User: Which surface does this antibody Fv cover on its target, a metallopeptidase from Candidatus Methanomethylicaceae?

Target: MDEMVREVIKKAGMSYIDPDRVLCFRSRGSRSKRVIARCYSLPKIWQMGLNTSAHYIIEVIAERFDRLPHEEKVKVVIHELLHIPKAFGGGLRPHRGYVTNRAVNEIFSRLKSQ

Starting design: VH: EVQLVESGGGLVQPKGSLKLSCAASGFNFLLAPMNWVRQAPGKGLEWVARIRPKLSDYVTYYADSVKDRFTISRDDSQSMLYLQMNNLKTEDTAMYYCVRGSEYYWGQGTSVTVSS VL: DIQMTQSPASLSASVGETVTITCRASGNVYMLLAWFQQKQGKSPQLLVYNANKLADGVPSRFSGSGSGTQYSLKINSLQPEDFGSYYCQHTSDHPYTFGGGTKLEIK

In silico complex, binder last:
């Protein structure tokens, strides 16, 4: 999971993302029926309170993520990374206009051609 | 202020063992990947080992030169990084630095001499 | 493993000169490359990260450039405090190898 996230950041040219500040978490026992993954940010007030910089967590719901084919796992990772704004400051991009199936598929195609 | 203070170096016989420590302060240690880097006298820098945070399952990485002899570990409750060094060789003689991953802060180093 | 070939191994220059140190990687490191300065008897300090981003507090006479497998550190208007050793390191994949270093001596 961590290695996949790091490879996607590199090959997708997401140089604004510090791969050491994107943490990967695998959860189990999720009650959500549709969610495979989530992206969380550390908001500015928390950064100040914890004396740290911006960090992001990509959570995968292990029961649903692990059974995906490799290509679908990569697309899920791309989807979550697209929530991270270029400022890398602790904000999140919304799905509408930024995190779309078209954007995910375009990035995935670029990764395959590398 | 970020501080990394290494300790536990010294003189040790070949095939001996030594455990290095690094006390971290001034940043959120729980979230930081941590490294050991060494420098033999008069030589260049060599990356030794890396450990990822708890949320990333403490995944570890080692240089081939130390694999199966050295063990990197961390104690997040005490903000401590460790390097257990077993079956030491003369070529392990170096200054050992504790390095915070993504921000590249370096400690002052602790000296290890492996000599008969 | 990606090997970093750093050149030159040593360099002598006068105050006020401009010098360039290069690192060649045996494979693409995707701009995940840092430059460090080490003064004698001291621990290394970060100069440049992500190939071309200057670390906080580093004078603007330092700059990094490059992509793919070719990277450079440039020091404009060399000052007496710039003497020491310089290292590149990639963090694109494990192991995180360093270049062999460049010893910069001031004439």
């Amino acid at each position: 999971m961590d290695e996949m996230v790091r490879e996607v950041i590199k090959k997708a040219g997401m140089s604004y993302i510090d791969p050491d500040r994107v943490l990967c978490f695998r959860s189990r026992g999720s009650r959500s029926k549709r969610v495979i993954a989530r992206c969380y940010s550390l908001p500015k007030i928390w950064q100040m309170g914890l004396n740290t910089s911006a960090h992001y967590i990509i959570e995968v719901i292990a029961e649903r993520f692990d059974r995906l084919p490799h290509e679908e796992k990569v697309k899920v990772v791309i989807h979550e990374l697209l929530h991270i704004p270029k400022a890398f400051g602790g904000g999140l991009r919304p799905h509408r206009g930024y995190v779309t199936n078209r954007a995910v598929n375009e990035i995935f195609s670029r990764l395959k051609s590398q | 202020e970020v501080q990394l203070v290494e300790s536990g170096g010294g003189l040790v016989q070949p095939k001996g063992s030594l455990k290095l420590s690094c006390a971290a302060s001034g940043f959120n240690f729980l979230l930081a990947p941590m490294n050991w880097v060494r420098q033999a006298p008069g030589k260049g820098l060599e990356w030794v080992a890396r450990i990822r945070p708890k949320l990333s399952d403490y995944v570890t990485y080692y240089a081939d030169s130390v694999k199966d002899r050295f063990t990197i570990s961390r104690d997040d409750s005490q903000s401590m990084l460790y390097l257990q060094m077993n079956n030491l060789k003369t070529e392990d003689t170096a200054m050992y630095y504790c390095v915070r991953g993504s921000e590249y802060y370096w400690g002052q180093g602790t000296s290890v001499t492996v000599s008969s | 493993d990606i090997q970093m070939t750093q050149s030159p191994a040593s360099l002598s220059a006068s105050v006020g000169e401009t010098v360039t140190i290069t690192c060649r990687a045996s494979g693409n490191v995707y701009m995940l490359l840092a430059w460090f300065q080490q003064k004698q008897g001291k621990s290394p300090q970060l100069l440049v990260y992500n190939a071309n981003k200057l670390a906080d507090g580093v004078p603007s006479r330092f700059s990094g450039s490059g992509s793919g497998t070719q990277y450079s550190l440039k020091i404009n208007s060399l000052q007496p405090e710039d003497f020491g050793s310089y290292y590149c390191q990639h963090t694109s994949d494990h192991p995180y190898t360093f270049g062999g270093g460049t010893k910069l001596e001031i004439k």

Model: It covers a charged helix bearing D2, R6 and K10, a loop around D20, a hydrophobic strand patch at L23 and F25, and a region near T52. All structures and binding verdicts here come from computation, not experiment. Numbering is sequential along each chain, and residues without a chain label are the target's.

User: How do heavy-chain L31Q and S56T fare with light-chain L32I? The first leucine lies against T52 and H55, the serine grazes L23, and the second leucine meets K10.

Model: This variant ranks far worse than the start and yields no reliable pose. Polar glutamine may suit leucine's niche poorly, though any of the mutations could be responsible.

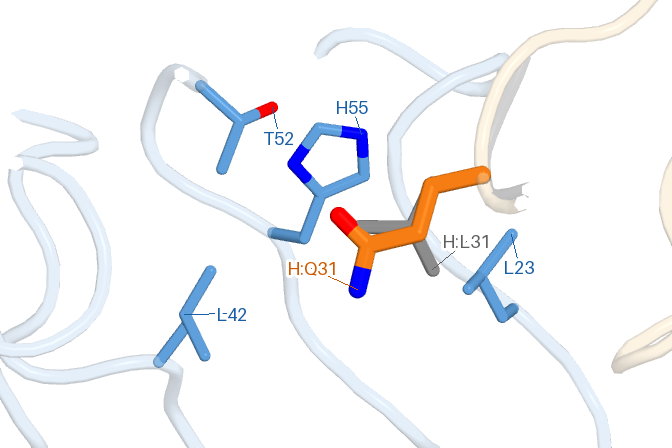
Heavy-chain L31Q overlaid on the starting pose near L23, L42, T52 and H55, with old side chain gray, new orange and target blue. Throughout, dashed lines are the polar contacts of just the one model drawn; some don't hold up in repeat predictions, and the text doesn't count them.

User: What about heavy-chain N28L and G101A with light-chain H94Y? The asparagine brushes L50 through T52, the glycine skims D20, and the histidine has no lasting contact.

Model: They are predicted to be tolerated, ranking about level with the start, which remains the current lead. Leucine settles against L50 and alanine against D20, while tyrosine finds no steady partner. The added packing brings no evident net gain.

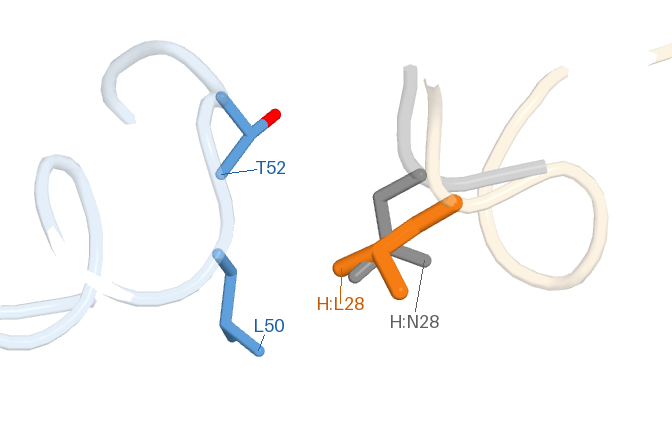
Heavy-chain N28L beside L50 and T52.

User: And heavy-chain G101N with light-chain T91I, where threonine's backbone hydrogen-bonds to R6?

Model: The ranking hardly moves, so the start stays. Asparagine only skims D20, as glycine does. Isoleucine loses the R6 bond, but light-chain N50 gains one to the S15 backbone, perhaps compensating.

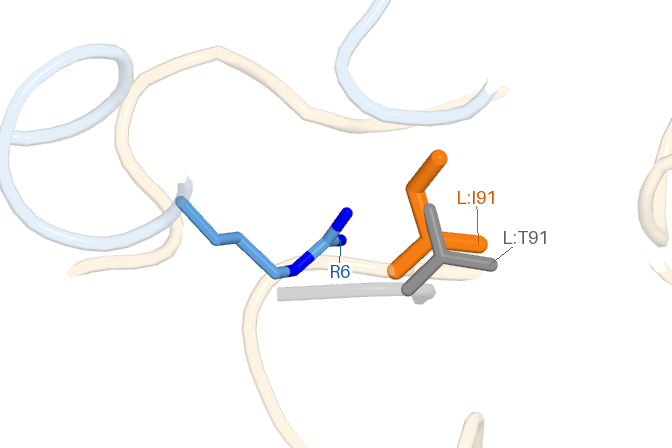
Light-chain T91I beside R6.

User: Suppose heavy-chain S56T, at the edge of L23, is paired with light-chain L32M, against K10?

Model: The pair ranks better and becomes the current lead. Threonine still grazes L23 and methionine still meets K10, so the contacts explain little. Flexible methionine may fit better along lysine's hydrocarbon stem. The threonine alone also seems unlikely to explain the first variant's result.

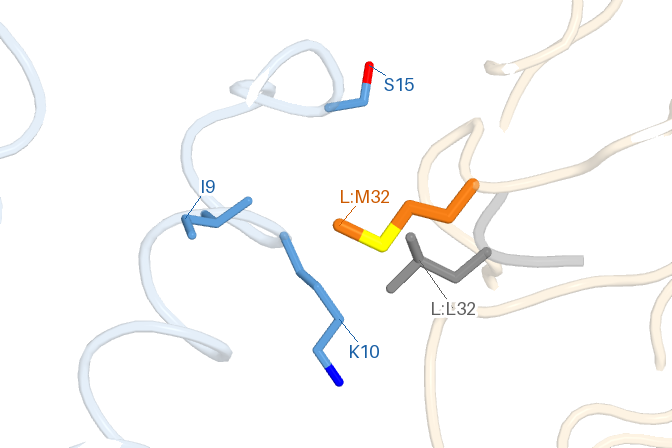
Light-chain L32M among I9, K10 and S15.

User: Next come heavy-chain L31P, R50L and S102I. In the current lead, these positions pack against T52 and H55, form a salt bridge with D20, and hydrogen-bond to D18, respectively.

Model: They are predicted to be severely damaging, leaving no trustworthy pose. Hydrophobic side chains cannot replace the polar bonds to those aspartates, and proline may distort CDR-H1.

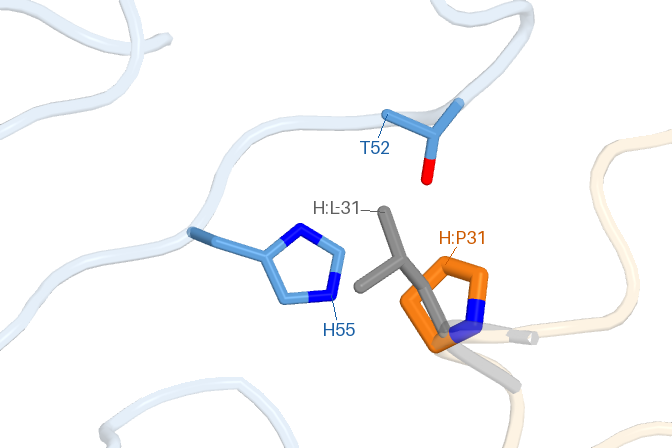
Heavy-chain L31P overlaid on the current lead's pose near T52 and H55.

User: What of heavy-chain L55A with light-chain S92T and D93F? Leucine rests on L23, serine's backbone bonds to K10, and aspartate pairs with K10 while sitting near the like-charged E7.

Model: The variant is far inferior by the score, and its placement is uncertain. Alanine probably leaves L23 poorly covered, while phenylalanine brings a bulky ring into charged surroundings.

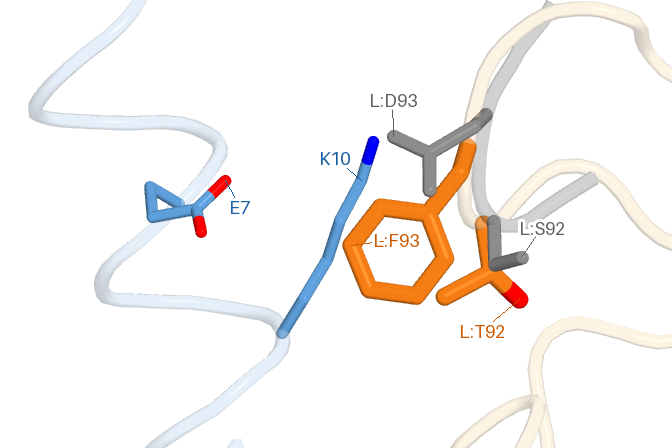
Light-chain D93F and S92T near E7 and K10.

User: Take heavy-chain N28I with light-chain Y30A and Y96S. Asparagine now bonds to the L50 and N51 backbones, the first tyrosine lies on K10 and K11, and the second brushes R6 and D20.

Model: Predicted binding diminishes sharply, with no dependable pose. An earlier variant tolerates losing this asparagine, so I suspect the removal of the rings, which can shelter long lysine and arginine side chains.

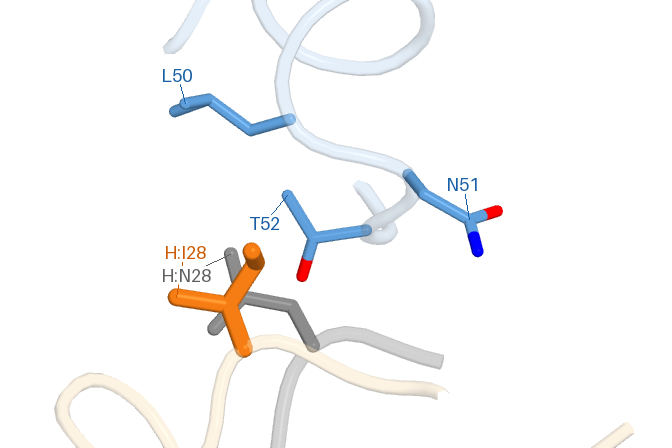
Heavy-chain N28I near L50, N51 and T52.

User: How about heavy-chain S102G and E103G with light-chain S92T? The heavy-chain serine bonds to D18, the glutamate to R21 and S53, and the light-chain serine's backbone to K10.

Model: This is computed to be unfavorable. Neither glycine holds a steady contact, and threonine packs against K10 without the backbone bond. Losing polar links, and possibly loosening CDR-H3, could account for it.

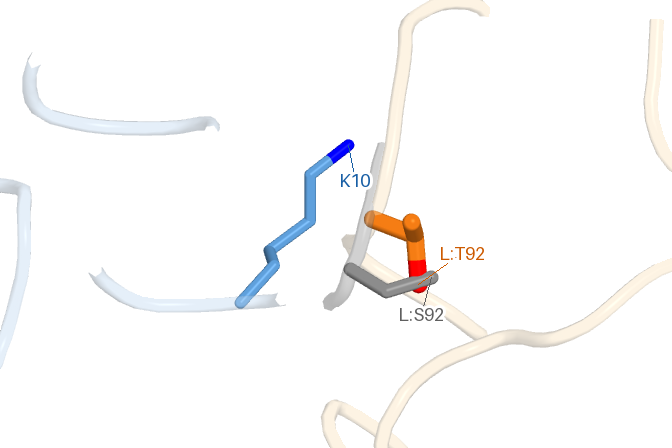
Light-chain S92T beside K10.

User: Now heavy-chain P33V and L55I with light-chain Y96F? Proline sits on D20, leucine on L23, and tyrosine lightly touches R6 and D20.

Model: These are predicted to boost binding, and all carry forward into the current lead. Valine stays on D20, isoleucine spans L23, F25 and I57, and phenylalanine packs against R6. Heavy-chain R52 also gains bonds to the P19 and V22 backbones, although heavy-chain N28 loses its N51 bond. Fuller hydrophobic coverage plausibly helps, but the credit cannot be divided.

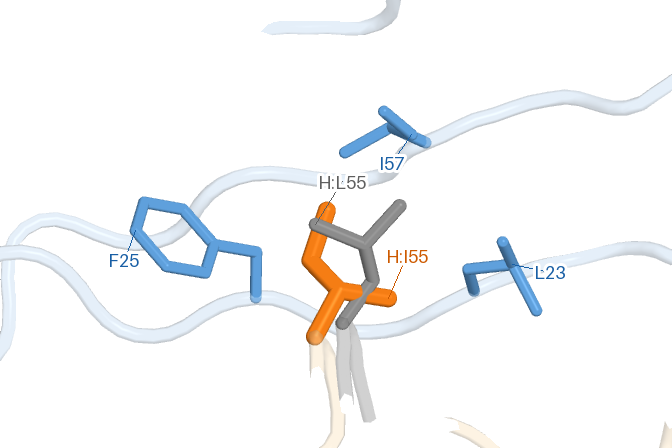
Heavy-chain L55I near L23, F25 and I57, with the old binder overlaid on the new pose.

User: What happens with heavy-chain N28R and light-chain F96Y? Asparagine now only skims L50 through T52, and phenylalanine lies against R6.

Model: The pair ranks worse. Arginine packs on L50 and tyrosine hydrogen-bonds to R6, while heavy-chain E103 regains its bonds to R21 and S53. However, heavy-chain packing on T52, D2 and L23 diminishes, which may outweigh the new polar links.

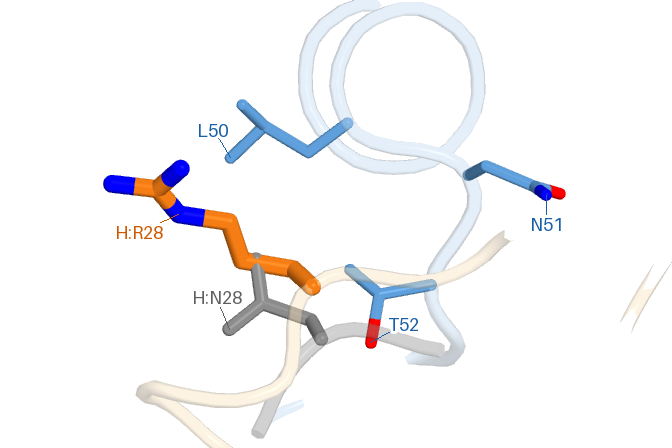
Heavy-chain N28R near L50, N51 and T52.

User: And heavy-chain P53G and T56A with light-chain S92Y? Both heavy-chain residues rest on L23, and serine's backbone bonds to K10.

Model: Those rank far below the current lead. Glycine and alanine lose steady contact, and neighboring CDR-H2 residues give up links to D2, V22 and I57. Tyrosine trades the K10 bond for packing. Despite new contacts elsewhere, trimming CDR-H2 seems to unseat it from the strands.

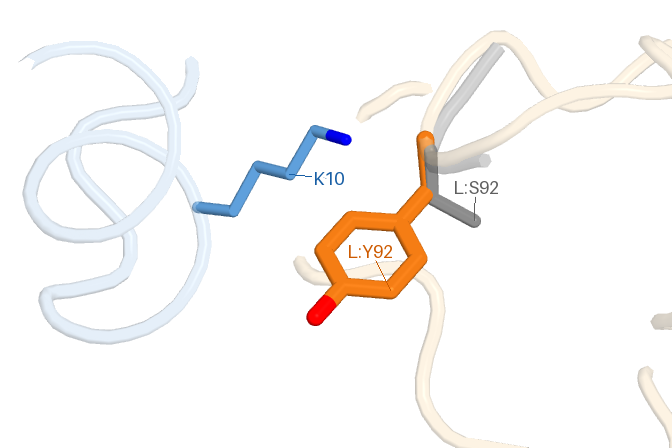
Light-chain S92Y beside K10, with the old binder overlaid on the new pose.

User: Consider heavy-chain G101A and E103D with light-chain D93S. Glycine grazes D20, glutamate now just brushes S53, and aspartate sits between K10 and E7.

Model: The variant is superior by the score and takes over as the current lead. Alanine packs on D20, the new aspartate has no steady partner, and serine barely reaches K10. Relieving repulsion from E7 may be worth more than the lost salt bridge. The alanine also appears in an earlier neutral variant, so its share is unclear.

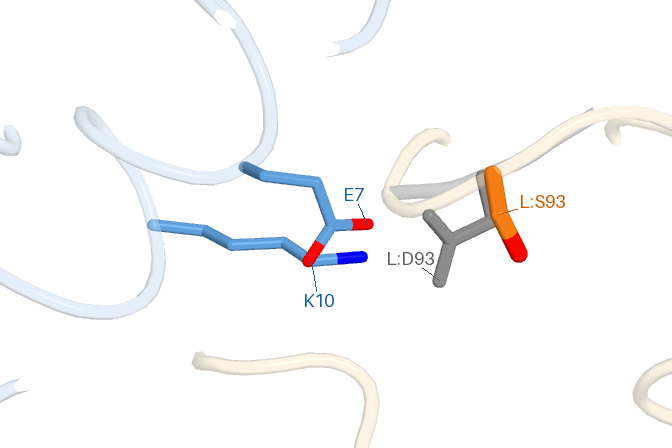
Light-chain D93S near E7 and K10.

User: What about heavy-chain G26D, R52K and I55M? Glycine skims N51, arginine bridges D2 and D20 and bonds to the P19 and V22 backbones, and isoleucine covers L23, F25 and I57.

Model: They are computed to be roughly neutral and are not kept. Aspartate's backbone bonds to N51, lysine retains both salt bridges without the backbone bonds, and methionine covers the same patch. Preserving charge and hydrophobic bulk may be enough here.

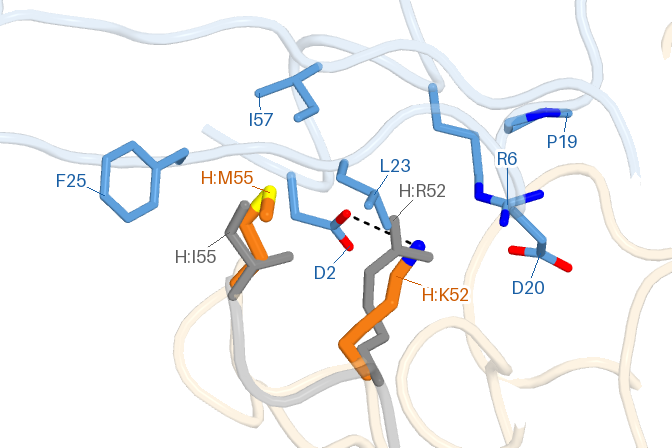
Heavy-chain R52K and I55M with D2, R6, P19, D20, L23, F25 and I57.

User: How do heavy-chain G26Y and T56I do with light-chain T91K? Glycine is beside N51, the heavy-chain threonine rests on L23, and the light-chain threonine's backbone bonds to R6.

Model: They are predicted to be strongly damaging. Tyrosine's backbone bonds to N51, and isoleucine shifts to C24. Lysine keeps the R6 bond and pairs with D20, but heavy-chain R52 loses its D20 bridge and heavy-chain S102 its D18 bond. The added positive charge may disrupt an already well-partnered loop.

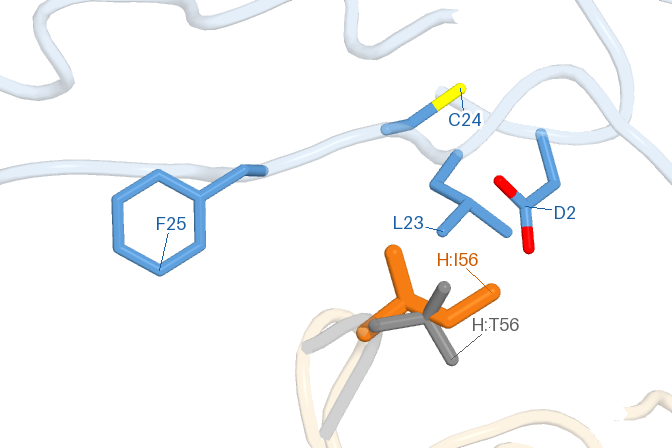
Heavy-chain T56I near D2, L23, C24 and F25.

User: And light-chain M32L with F96Y? Both existing residues pack against R6, and methionine also meets K10.

Model: Restoring these starting residues ranks worse. Leucine retains only K10, and tyrosine scarcely reaches R6. Both variants that restore this tyrosine fall behind, suggesting that nonpolar packing around R6 matters, though neither tests it alone.

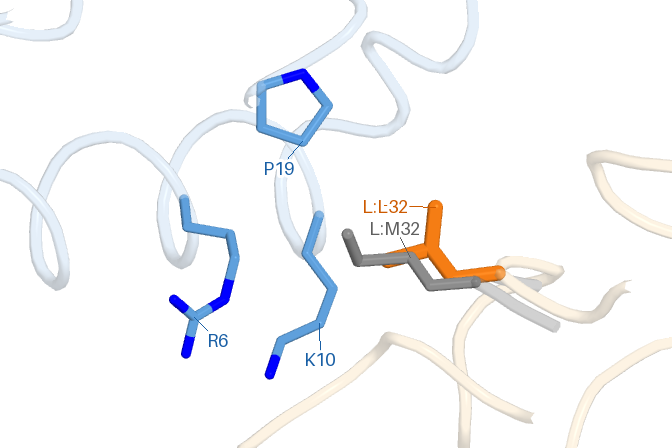
Light-chain M32L near R6, K10 and P19.

User: Which design comes out best overall, and what does this target want?

Model: The best carries heavy-chain P33V, L55I, S56T, G101A and E103D with light-chain L32M, D93S and Y96F. It ranks far better than the start, with a confidently predicted interface.

Final design: VH: EVQLVESGGGLVQPKGSLKLSCAASGFNFLLAVMNWVRQAPGKGLEWVARIRPKITDYVTYYADSVKDRFTISRDDSQSMLYLQMNNLKTEDTAMYYCVRASDYYWGQGTSVTVSS VL: DIQMTQSPASLSASVGETVTITCRASGNVYMMLAWFQQKQGKSPQLLVYNANKLADGVPSRFSGSGSGTQYSLKINSLQPEDFGSYYCQHTSSHPFTFGGGTKLEIK

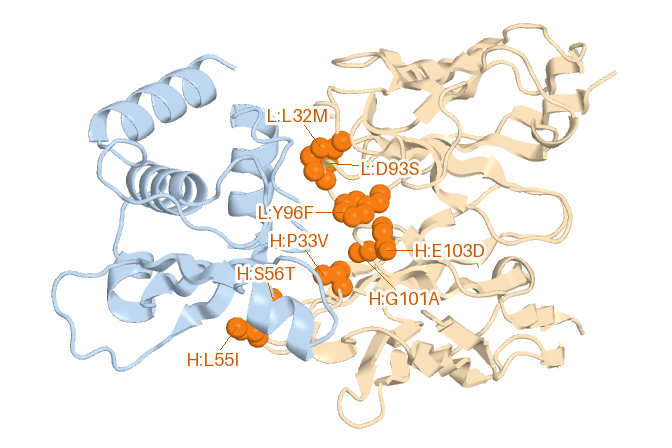
The final complex, with target pale blue, binder pale orange and side chains differing from the start as orange spheres.

Because the mutations come in groups, preferences at single positions are inferences. The predictions favor positive heavy-chain residues at 50 and 52 facing D20, the latter also reaching D2, with heavy-chain S102 bonding to D18. They favor isoleucine or methionine at heavy-chain 55 over L23, F25 and I57, supported by heavy-chain P53 and T56, and leucine at heavy-chain 31 against T52 and H55.

Along the helix, they favor light-chain Y30, M32 and F96 packing against R6, K10 and K11, backbone bonds from light-chain T91 and S92, and a small neutral residue at light-chain 93 near E7. They argue against trimming CDR-H2 or the light-chain rings, replacing the aspartates' partners with hydrophobic residues, and crowding D20 with another positive charge.